The target is a TRX family protein from unclassified Caudoviricetes.

Target sequence: MNILKFSAQWCMPCKMMKPIFKEVSKDEKYKNIDFIEIDIEDENLIKKFNITPNDLCTKYSIRNIPTLIIVDDDLNEVGKMVGGADKNKITNFIDTTLNQKGE

Starting binder sequence: NNYSEKEIVEMLNLVFRIMEEEFPDVPLEEMSEEEYEKFFEEMGEYLKEKYGEEEAEKYEEVMEELQ

The predicted pose of the binder on its target:
């Protein structure tokens, strides 16, 4: 499982959310989840996925940032959360998304 | 004025919570850079009024570090 955070350097809510996203990533509960920052203005291939940020934005219909997308190892979308969020909202999003998959 | 990573995250969590609970009409994703600045100044005034000068000062320093 991967969680992708779509962001840009001009986006203040994205910058505010970045330290929170990093703190959540350090939680032992999520040790098997890769937390990945996606800069929507970066034109280079993301090596892990062999795809550009722009093509990821098209794939998941990203129209607003910040946006979190939870994906499986084949890049299939399993959850989406639009907008800036506090730690509790981020952890609830992850937990409910993964719990629905585990049912 | 040296805030730990934990204190910074706590402030940012508070700001996001206030934005959702007290300012639900503000479409952050639609704001210009100028509109974002005005909104975050209003947040500072809100924090000063509701939480006092010490919290408002912490907010201002945290936001400066993000720029």
């Amino acid at each position: 499982m991967n969680i992708l955070k779509f962001s840009a350097q001009w986006c203040m809510p994205c910058k505010m959310m970045k330290p929170i996203f990093k703190e959540v990533s350090k939680d032992e509960k999520y040790k098997n989840i890769d937390f990945i920052e996606i800069d929507i203005e970066d034109e280079n291939l993301i090596k892990k996925f062999n795809i550009t940020p722009n093509d990821l934005c098209t794939k998941y219909s990203i129209r607003n940032i910040p946006t979190l997308i939870i994906v499986d190892d084949d890049l299939n979308e399993v959850g989406k959360m639009v907008g800036g969020a506090d730690k509790n909202k981020i952890t609830n999003f992850i937990d409910t998304t993964l719990n629905q998959k585990g049912e | 004025n040296n805030y730990s990573e934990k204190e910074i995250v706590e402030m940012l969590n508070l700001v996001f919570r206030i934005m959702e609970e007290e300012f639900p009409d503000v479409p952050l994703e639609e704001m210009s850079e100028e509109e974002y600045e005005k909104f975050f100044e209003e947040m500072g005034e809100y924090l000063k009024e509701k939480y006092g000068e010490e919290e408002a000062e912490k907010y201002e320093e945290v936001m400066e570090e993000l720029q």

Nothing here comes from a binding experiment; every structure and every outcome is a prediction.

## Candidate 1: V9I, F16Q, L66D

In the starting binder, Val9 rests against the target's Pro19, Ile20 and Glu23, and Leu66 against its Lys15 and Met16. The binder's Phe16, in helix 1, spans target Met16, Met17, Ile20 and the Gly84–Asp86 loop. Mutating all three is computed to be strongly unfavorable, and the starting sequence remains the working design. No reliable pose emerges. Putting polar groups in place of Phe16 and Leu66 probably costs hydrophobic packing, though the mutations cannot be judged separately.

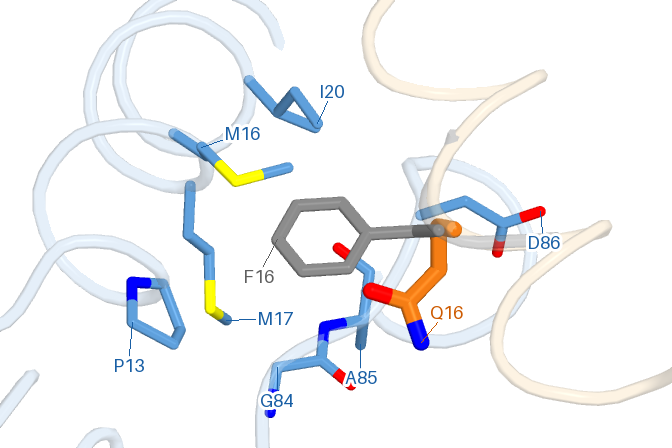
F16Q, laid onto the starting pose, by target Met16, Met17, Ile20 and Gly84–Asp86, with the old side chain gray, the new one orange and target residues blue. Throughout, dashed lines are the polar contacts of just the one model drawn; a bond that most other predictions lack is treated as absent in the text.

## Candidate 2: L12M, F40M

The binder's Leu12, in helix 1, lies against target Met16, Pro19 and Ile20, while its Phe40, in helix 2, covers target Met12 and Met16. The double mutation is computed to be roughly neutral and is not adopted. Both new methionines still reach the target's Met16, but position 12 lets go of Pro19 and position 40 of Met12. Flexible nonpolar chains seem to be adequate substitutes here.

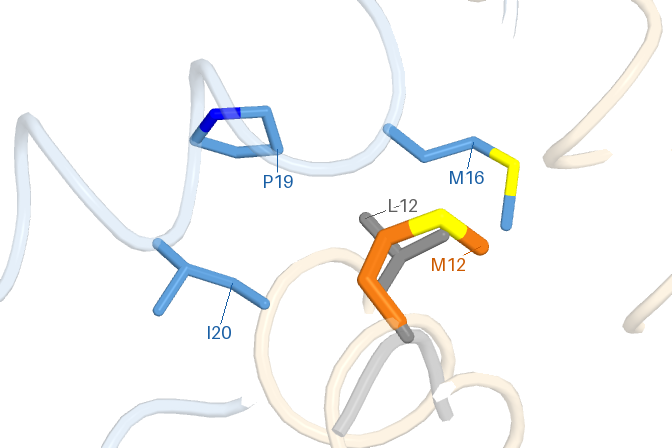
L12M beside target Met16, Pro19 and Ile20.

## Candidate 3: L12G, N13S

Next to Leu12 and its nonpolar patch, the binder's Asn13 touches target Asp86 and hydrogen-bonds to the backbone of target Lys87. Shrinking both residues is computed to be highly unfavorable. The binder shifts, leaving Gly12 only grazing the target's Met16 and Ile20, and Ser13 its Ile20 and Asp86. Glycine offers no side chain and tends to destabilize helices, so it is a plausible cause, but it is not tested alone.

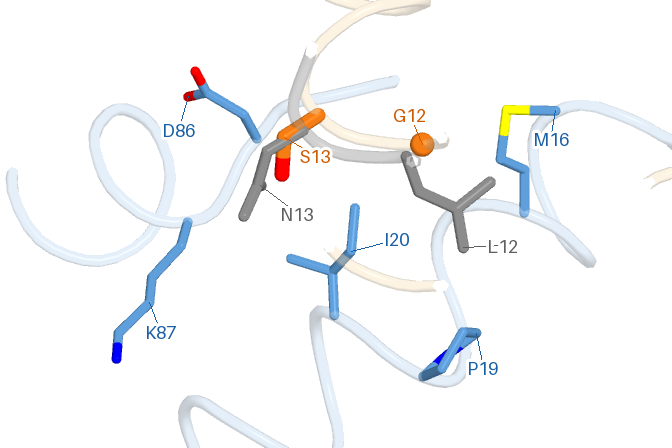
L12G and N13S near target Met16, Pro19, Ile20, Asp86 and Lys87.

## Candidate 4: N13Y, E20W

Aromatic rings replace the binder's Asn13, which bonds to the backbone of target Lys87, and its Glu20, which forms a salt bridge with target Lys89. The effect is computed to be very unfavorable. The complex has no dependable predicted arrangement. Tryptophan cannot keep the salt bridge, and either ring may be too bulky for this polar edge.

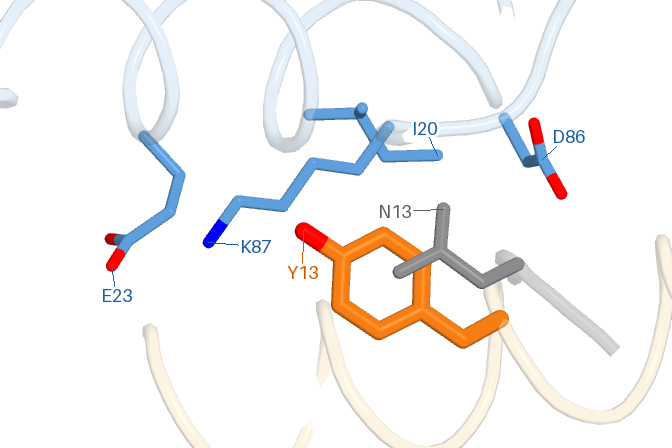
N13Y with target Ile20, Glu23, Asp86 and Lys87.

## Candidate 5: E29M, E30Q

Both glutamates lie in the binder loop after helix 1, where Glu29 touches target Asn64 and Glu30 has no lasting partner. This pair of mutations is computed to be favorable, and the candidate becomes the working design. Met29 stays against Asn64, while Gln30 settles on target Trp10 and forms a hydrogen bond, backbone to backbone, with target Ile65. The binder's Leu28 also gains contact with target Gly83 and a backbone bond to Gly84. Shedding negative charge may let the loop lie closer to this uncharged surface, since charged groups are costly to strip of water.

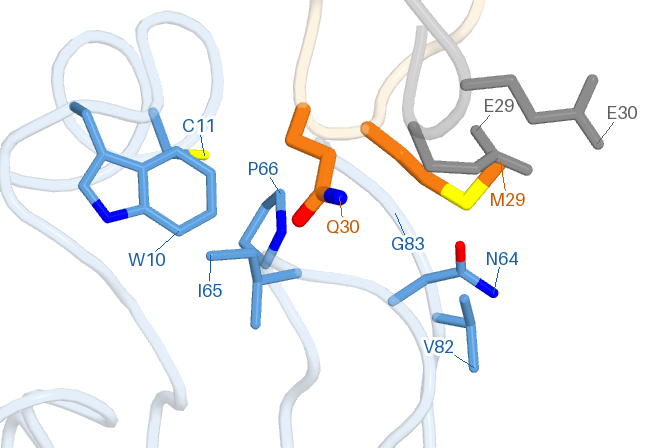
E29M and E30Q near target Trp10, Asn64, Ile65 and Gly83.

## Candidate 6: L12Q, E20Q, Q30E

In the working design, Leu12 sits on the target's nonpolar helix face, Glu20 pairs with target Lys89, and Gln30 holds target Trp10 and Ile65. Together, the mutations are computed to be strongly unfavorable. The pose moves, Gln12 keeps only target Met16, and Glu30 disengages. Gln20 trades the salt bridge for hydrogen bonds to Lys89 and the backbone of target Gly84. A polar amide on a greasy surface and renewed charge in the loop may both contribute.

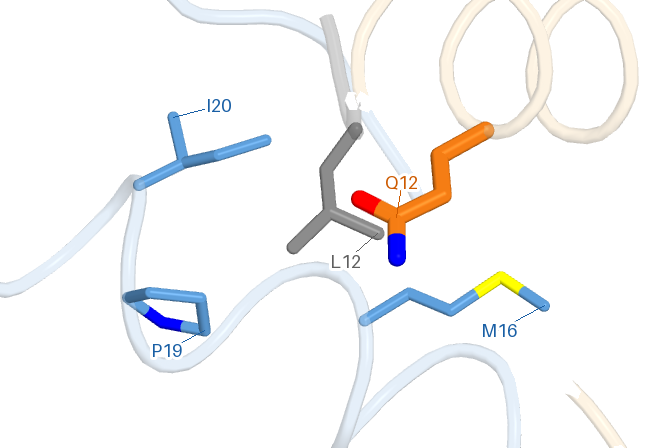
L12Q by target Met16, Pro19 and Ile20.

## Candidate 7: N13D, L28A, M29E

The binder's Asn13 adjoins target Asp86, its Leu28 lies along target Gly83 and Gly84, and its Met29 meets target Asn64. Changing them is computed to be unfavorable. Asp13 preserves the bond to the backbone of target Lys87 but brings a negative charge close to Asp86. Glu29 still touches Asn64, yet Ala28 has no steady contact and the binder's Gln30 leaves target Trp10 and Ile65. Repulsion and a looser loop are both likely costs.

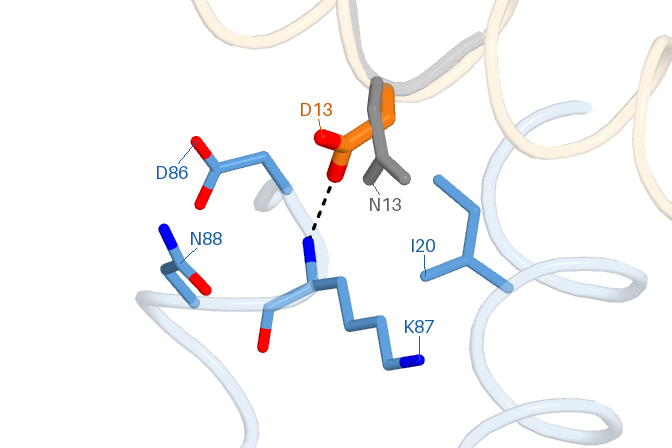
N13D near target Ile20, Asp86, Lys87 and Asn88.

## Candidate 8: N13R, M29Y

Larger residues replace the binder's Asn13, at target Asp86 and Lys87, and its Met29, at target Asn64. The result is computed to be unfavorable. Arg13 makes a salt bridge with Asp86 and leans on target Ile20 and Lys87, but lacks the hydrogen bond to the Lys87 backbone. Tyr29 remains on Asn64, while the binder's Leu28 loses target Gly83. The new ion pair may be worth less than the backbone bond, though the tyrosine could also be responsible.

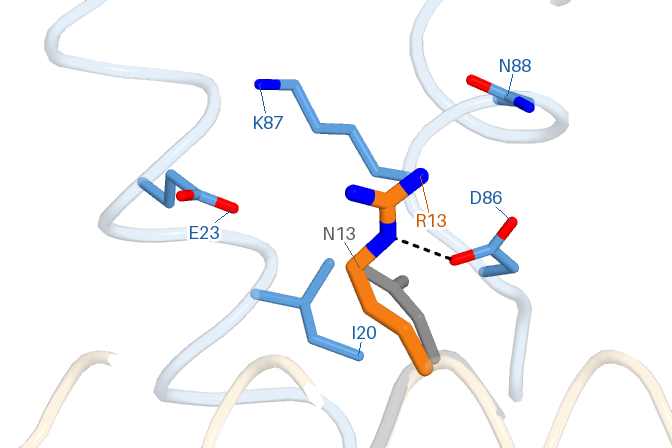
N13R alongside target Ile20, Asp86 and Lys87.

## Candidate 9: L12W, L28V

One binder leucine, Leu12, contacts target Met16, Pro19 and Ile20; the other, Leu28, contacts target Gly83 and Gly84. Their replacement is computed to be unfavorable. Despite its size, Trp12 misses Pro19, and Val28 merely brushes target Pro13. The binder's Gln30 again releases target Trp10 and Ile65, as it does in the L28A candidate, suggesting that Leu28 helps position the loop.

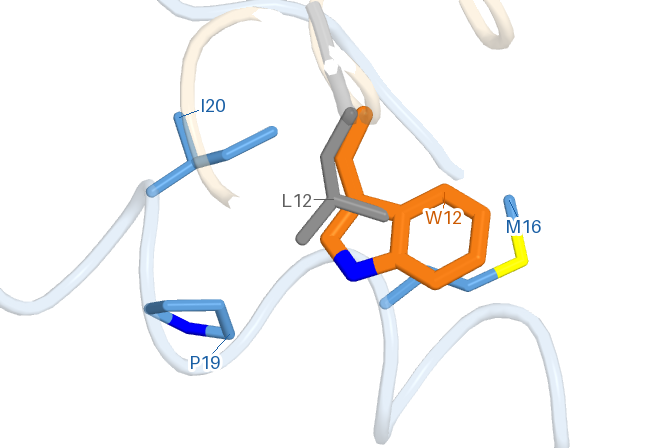
L12W against target Met16, Pro19 and Ile20.

## Candidate 10: L12I, M31R

Here the binder's Leu12 becomes its isomer, at the same target helix face, and Met31, a loop residue resting on target Pro13, becomes charged. A large unfavorable effect is computed. Ile12 retains all of leucine's partners, whereas Arg31 finds no stable contact. Nearby, the binder's Ile8 loses target Pro19 and its Val9 loses target Ile20. Isoleucine's branching close to the backbone may disturb helix 1, or arginine may remove useful nonpolar support from the loop.

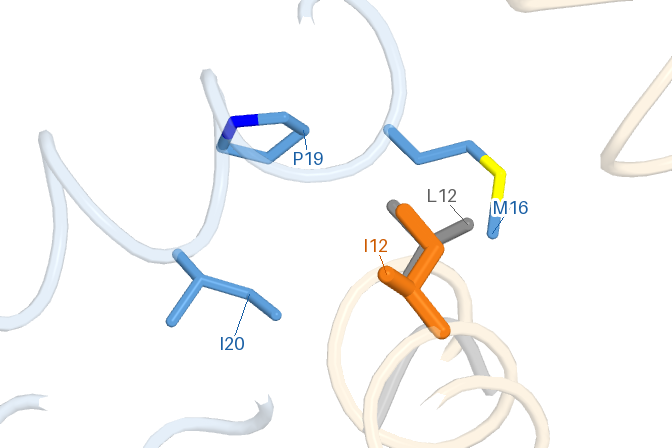
L12I with target Met16, Pro19 and Ile20.

## Candidate 11: E20K, Y36W, L66E

These mutations affect the binder's Glu20, paired with target Lys89; Tyr36, against target Met12; and Leu66, against target Lys15 and Met16. The combination is computed to be strongly unfavorable. Lys20 now faces Lys89 with the same charge, and Glu66 only skims the target's Lys15 and Pro19. Trp36 reaches target Pro13 as well as Met12, but any benefit is probably outweighed by repulsion and the lost leucine packing.

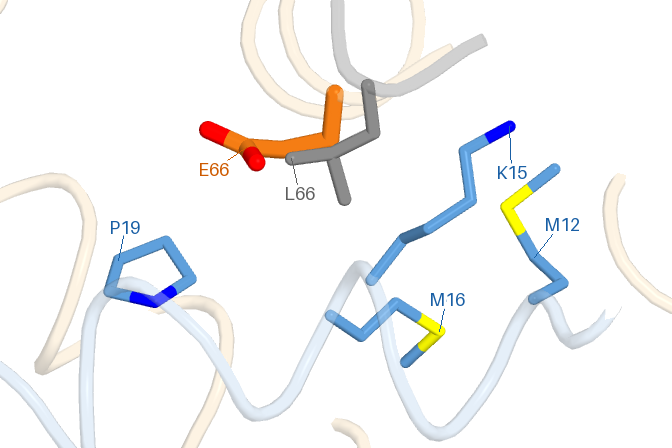
L66E near target Met12, Lys15, Met16 and Pro19.

## Candidate 12: N13D, Q30M

The binder's Asn13 lies beside target Asp86, and its Gln30 engages target Trp10 and the Ile65 backbone. This candidate is computed to be highly unfavorable. Met30 keeps those interactions and adds packing against Ile65, although the binder's Leu28 loses target Gly83. Asp13 once more puts like charges together. That repulsion is the clearest suspect, but the contacts do not explain why the penalty exceeds that of candidate 7.

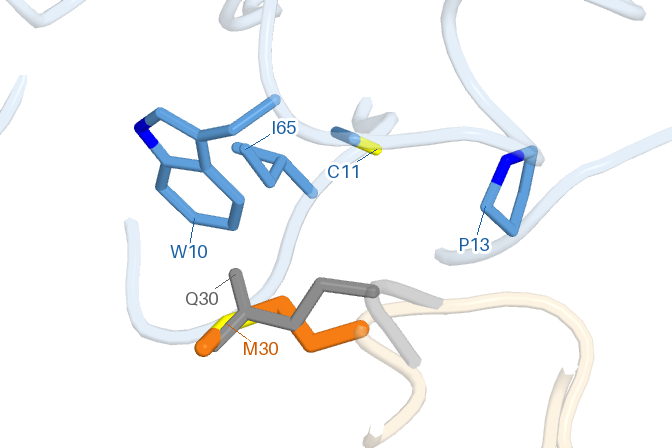
Q30M among target Trp10, Cys11, Pro13 and Ile65.

## Candidate 13: I8Y, R17M

On binder helix 1, Ile8 touches target Pro19 and Arg17 forms a salt bridge with target Asp86. Mutating the two is computed to be unfavorable. Tyr8 still meets Pro19, but the binder's new Met17 hardly reaches Asp86, and its Glu5 loses a salt bridge to target Lys22. The acidic Asp86 appears better served by a positive partner at position 17.

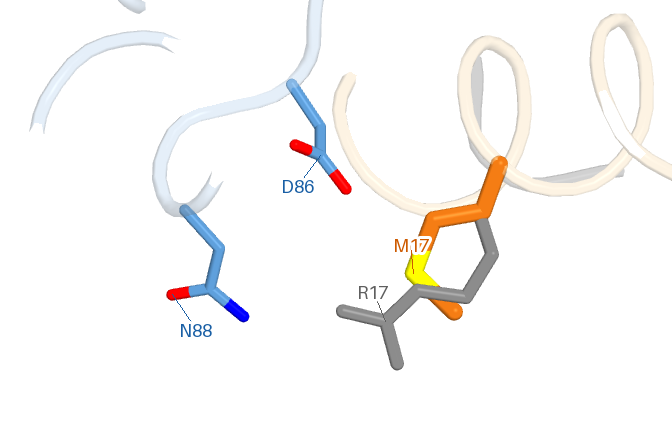
R17M by target Asp86 and Asn88.

## Candidate 14: F16I, M63H

The binder's Phe16 bridges the target's Met16–Ile20 helix segment and Gly84–Asp86 loop, while Met63, in helix 3, covers target Met12 and Met16. The mutations are computed to be unfavorable. Ile16 loses the target's Met17, Ile20 and Gly84, and His63 makes only faint contact with Met12. Both substitutions seem to leave nonpolar target surface less well covered.

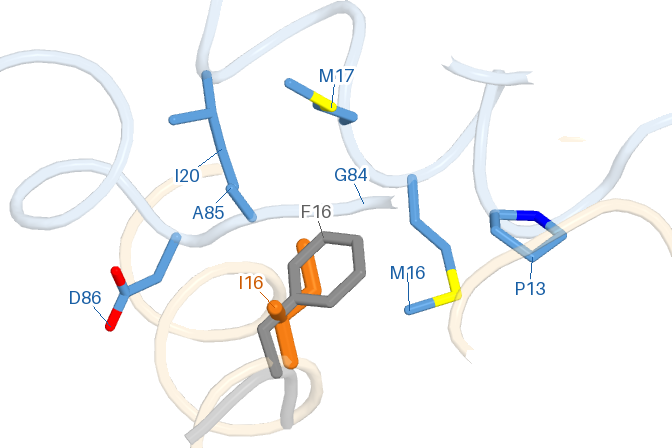
F16I amid target Met16, Met17, Ile20 and Gly84–Asp86.

## Candidate 15: L12V, F16W

The binder's Leu12 and Phe16, a helical turn apart, share the target's Met16 and Ile20. Making the first smaller and the second larger is computed to be unfavorable. Val12 keeps leucine's partners, but Trp16 gives up the target's Met17 and Ile20 and reaches Pro13. The binder's Leu28 loses its backbone bond to target Gly84, and its Glu20 comes near the like-charged target Asp86. The larger ring may not seat as well as phenylalanine.

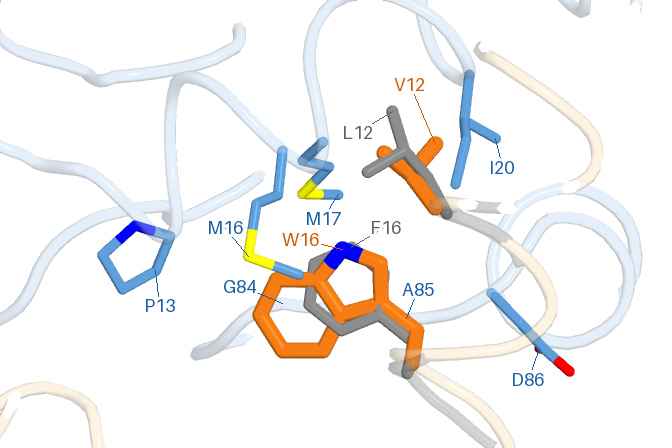
F16W and L12V near target Pro13, Met16, Met17, Ile20 and Gly84–Asp86.

## Candidate 16: E5D, N13S, Y36Q

The binder's Glu5 forms salt bridges with target Lys22 and Lys26, Asn13 bonds to the backbone of target Lys87, and Tyr36 rests on target Met12. Computed to be favorable, this set of mutations yields a new working design. Asp5 keeps only the Lys26 bridge and sits near the acidic target Glu23. Ser13 preserves the Lys87 bond, and Gln36 hydrogen-bonds to the Met12 backbone. The binder's Phe16 and Phe40 both gain target Pro13, although its Leu28 leaves target Gly83 and Gly84.

Smaller side chains may let the core settle more snugly, but no single mutation can be credited. Serine's presence here also suggests that glycine is the main liability in candidate 3.

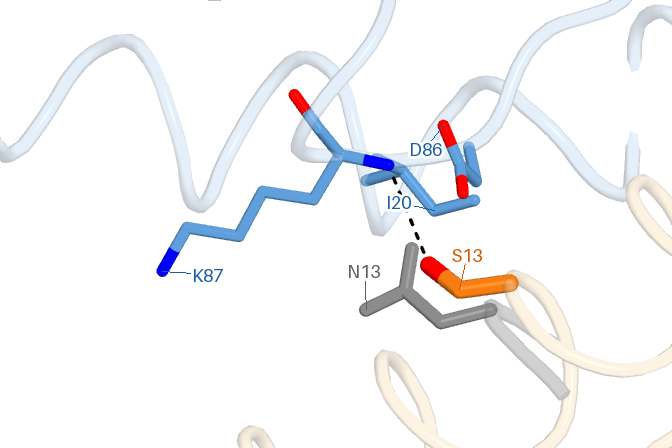
N13S beside target Ile20, Asp86 and Lys87.

## Candidate 17: L12K, F40R

Positive residues replace the binder's Leu12, on target Met16, Pro19 and Ile20, and its Phe40, on target Met12, Pro13 and Met16. The outcome is computed to be strongly unfavorable. No trustworthy pose is found. Since methionines at these same positions are tolerated in candidate 2, burying charge against the nonpolar patch is the likely problem.

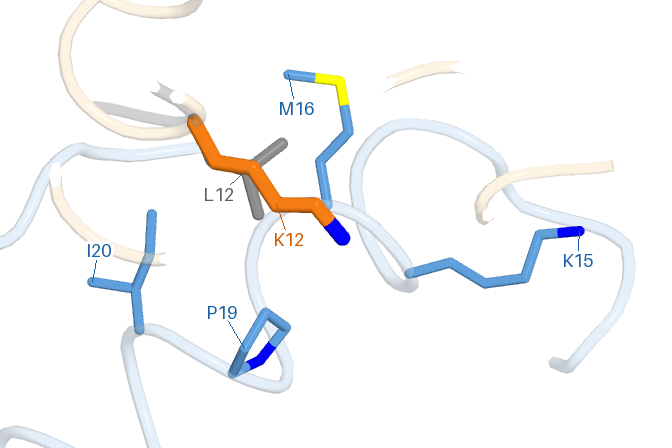
L12K near target Lys15, Met16, Pro19 and Ile20.

## What the target asks of a binder

Candidate 16 is the best design overall, carrying E5D, N13S, E29M, E30Q and Y36Q. It is computed to be far more favorable than the starting binder, and its interface is predicted with confidence.

Final binder sequence: NNYSDKEIVEMLSLVFRIMEEEFPDVPLMQMSEEEQEKFFEEMGEYLKEKYGEEEAEKYEEVMEELQ

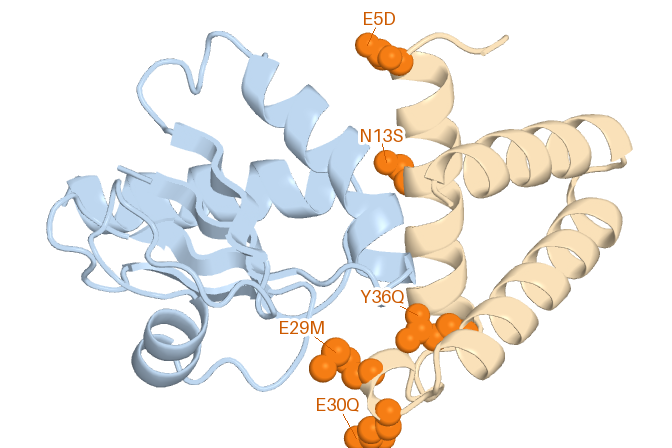
The final complex, with the target pale blue, the binder pale orange and side chains that differ from the start shown as orange spheres.

The predictions favor nonpolar cover for the target's Met12, Pro13, Met16, Pro19 and Ile20. The binder's Leu12 and Phe16 form the center, supported by Ile8, Val9, Val15, Phe40, Met63 and Leu66. Methionine is tolerated at binder positions 12 and 40 together, but no candidate that alters Leu12 or Phe16 improves, even with another hydrophobic residue.

Around this core, they favor matched charges: an acid at binder position 5 for target Lys26, Arg17 for target Asp86, and Glu20 for target Lys89. Binder position 13 suits a small, neutral side chain that bonds to the Lys87 backbone, and glutamine at 36 can bond to the target's Met12 backbone. The binder loop does better with uncharged Met29 and Gln30, although only Met29, against target Asn64, keeps a steady contact in the final model.

The predictions argue against glycine, polar or charged residues in the hydrophobic core, bulky residues at binder position 13, and like charges facing the target's Asp86 or Lys89. Because every candidate combines mutations, these preferences are inferred from patterns across the designs.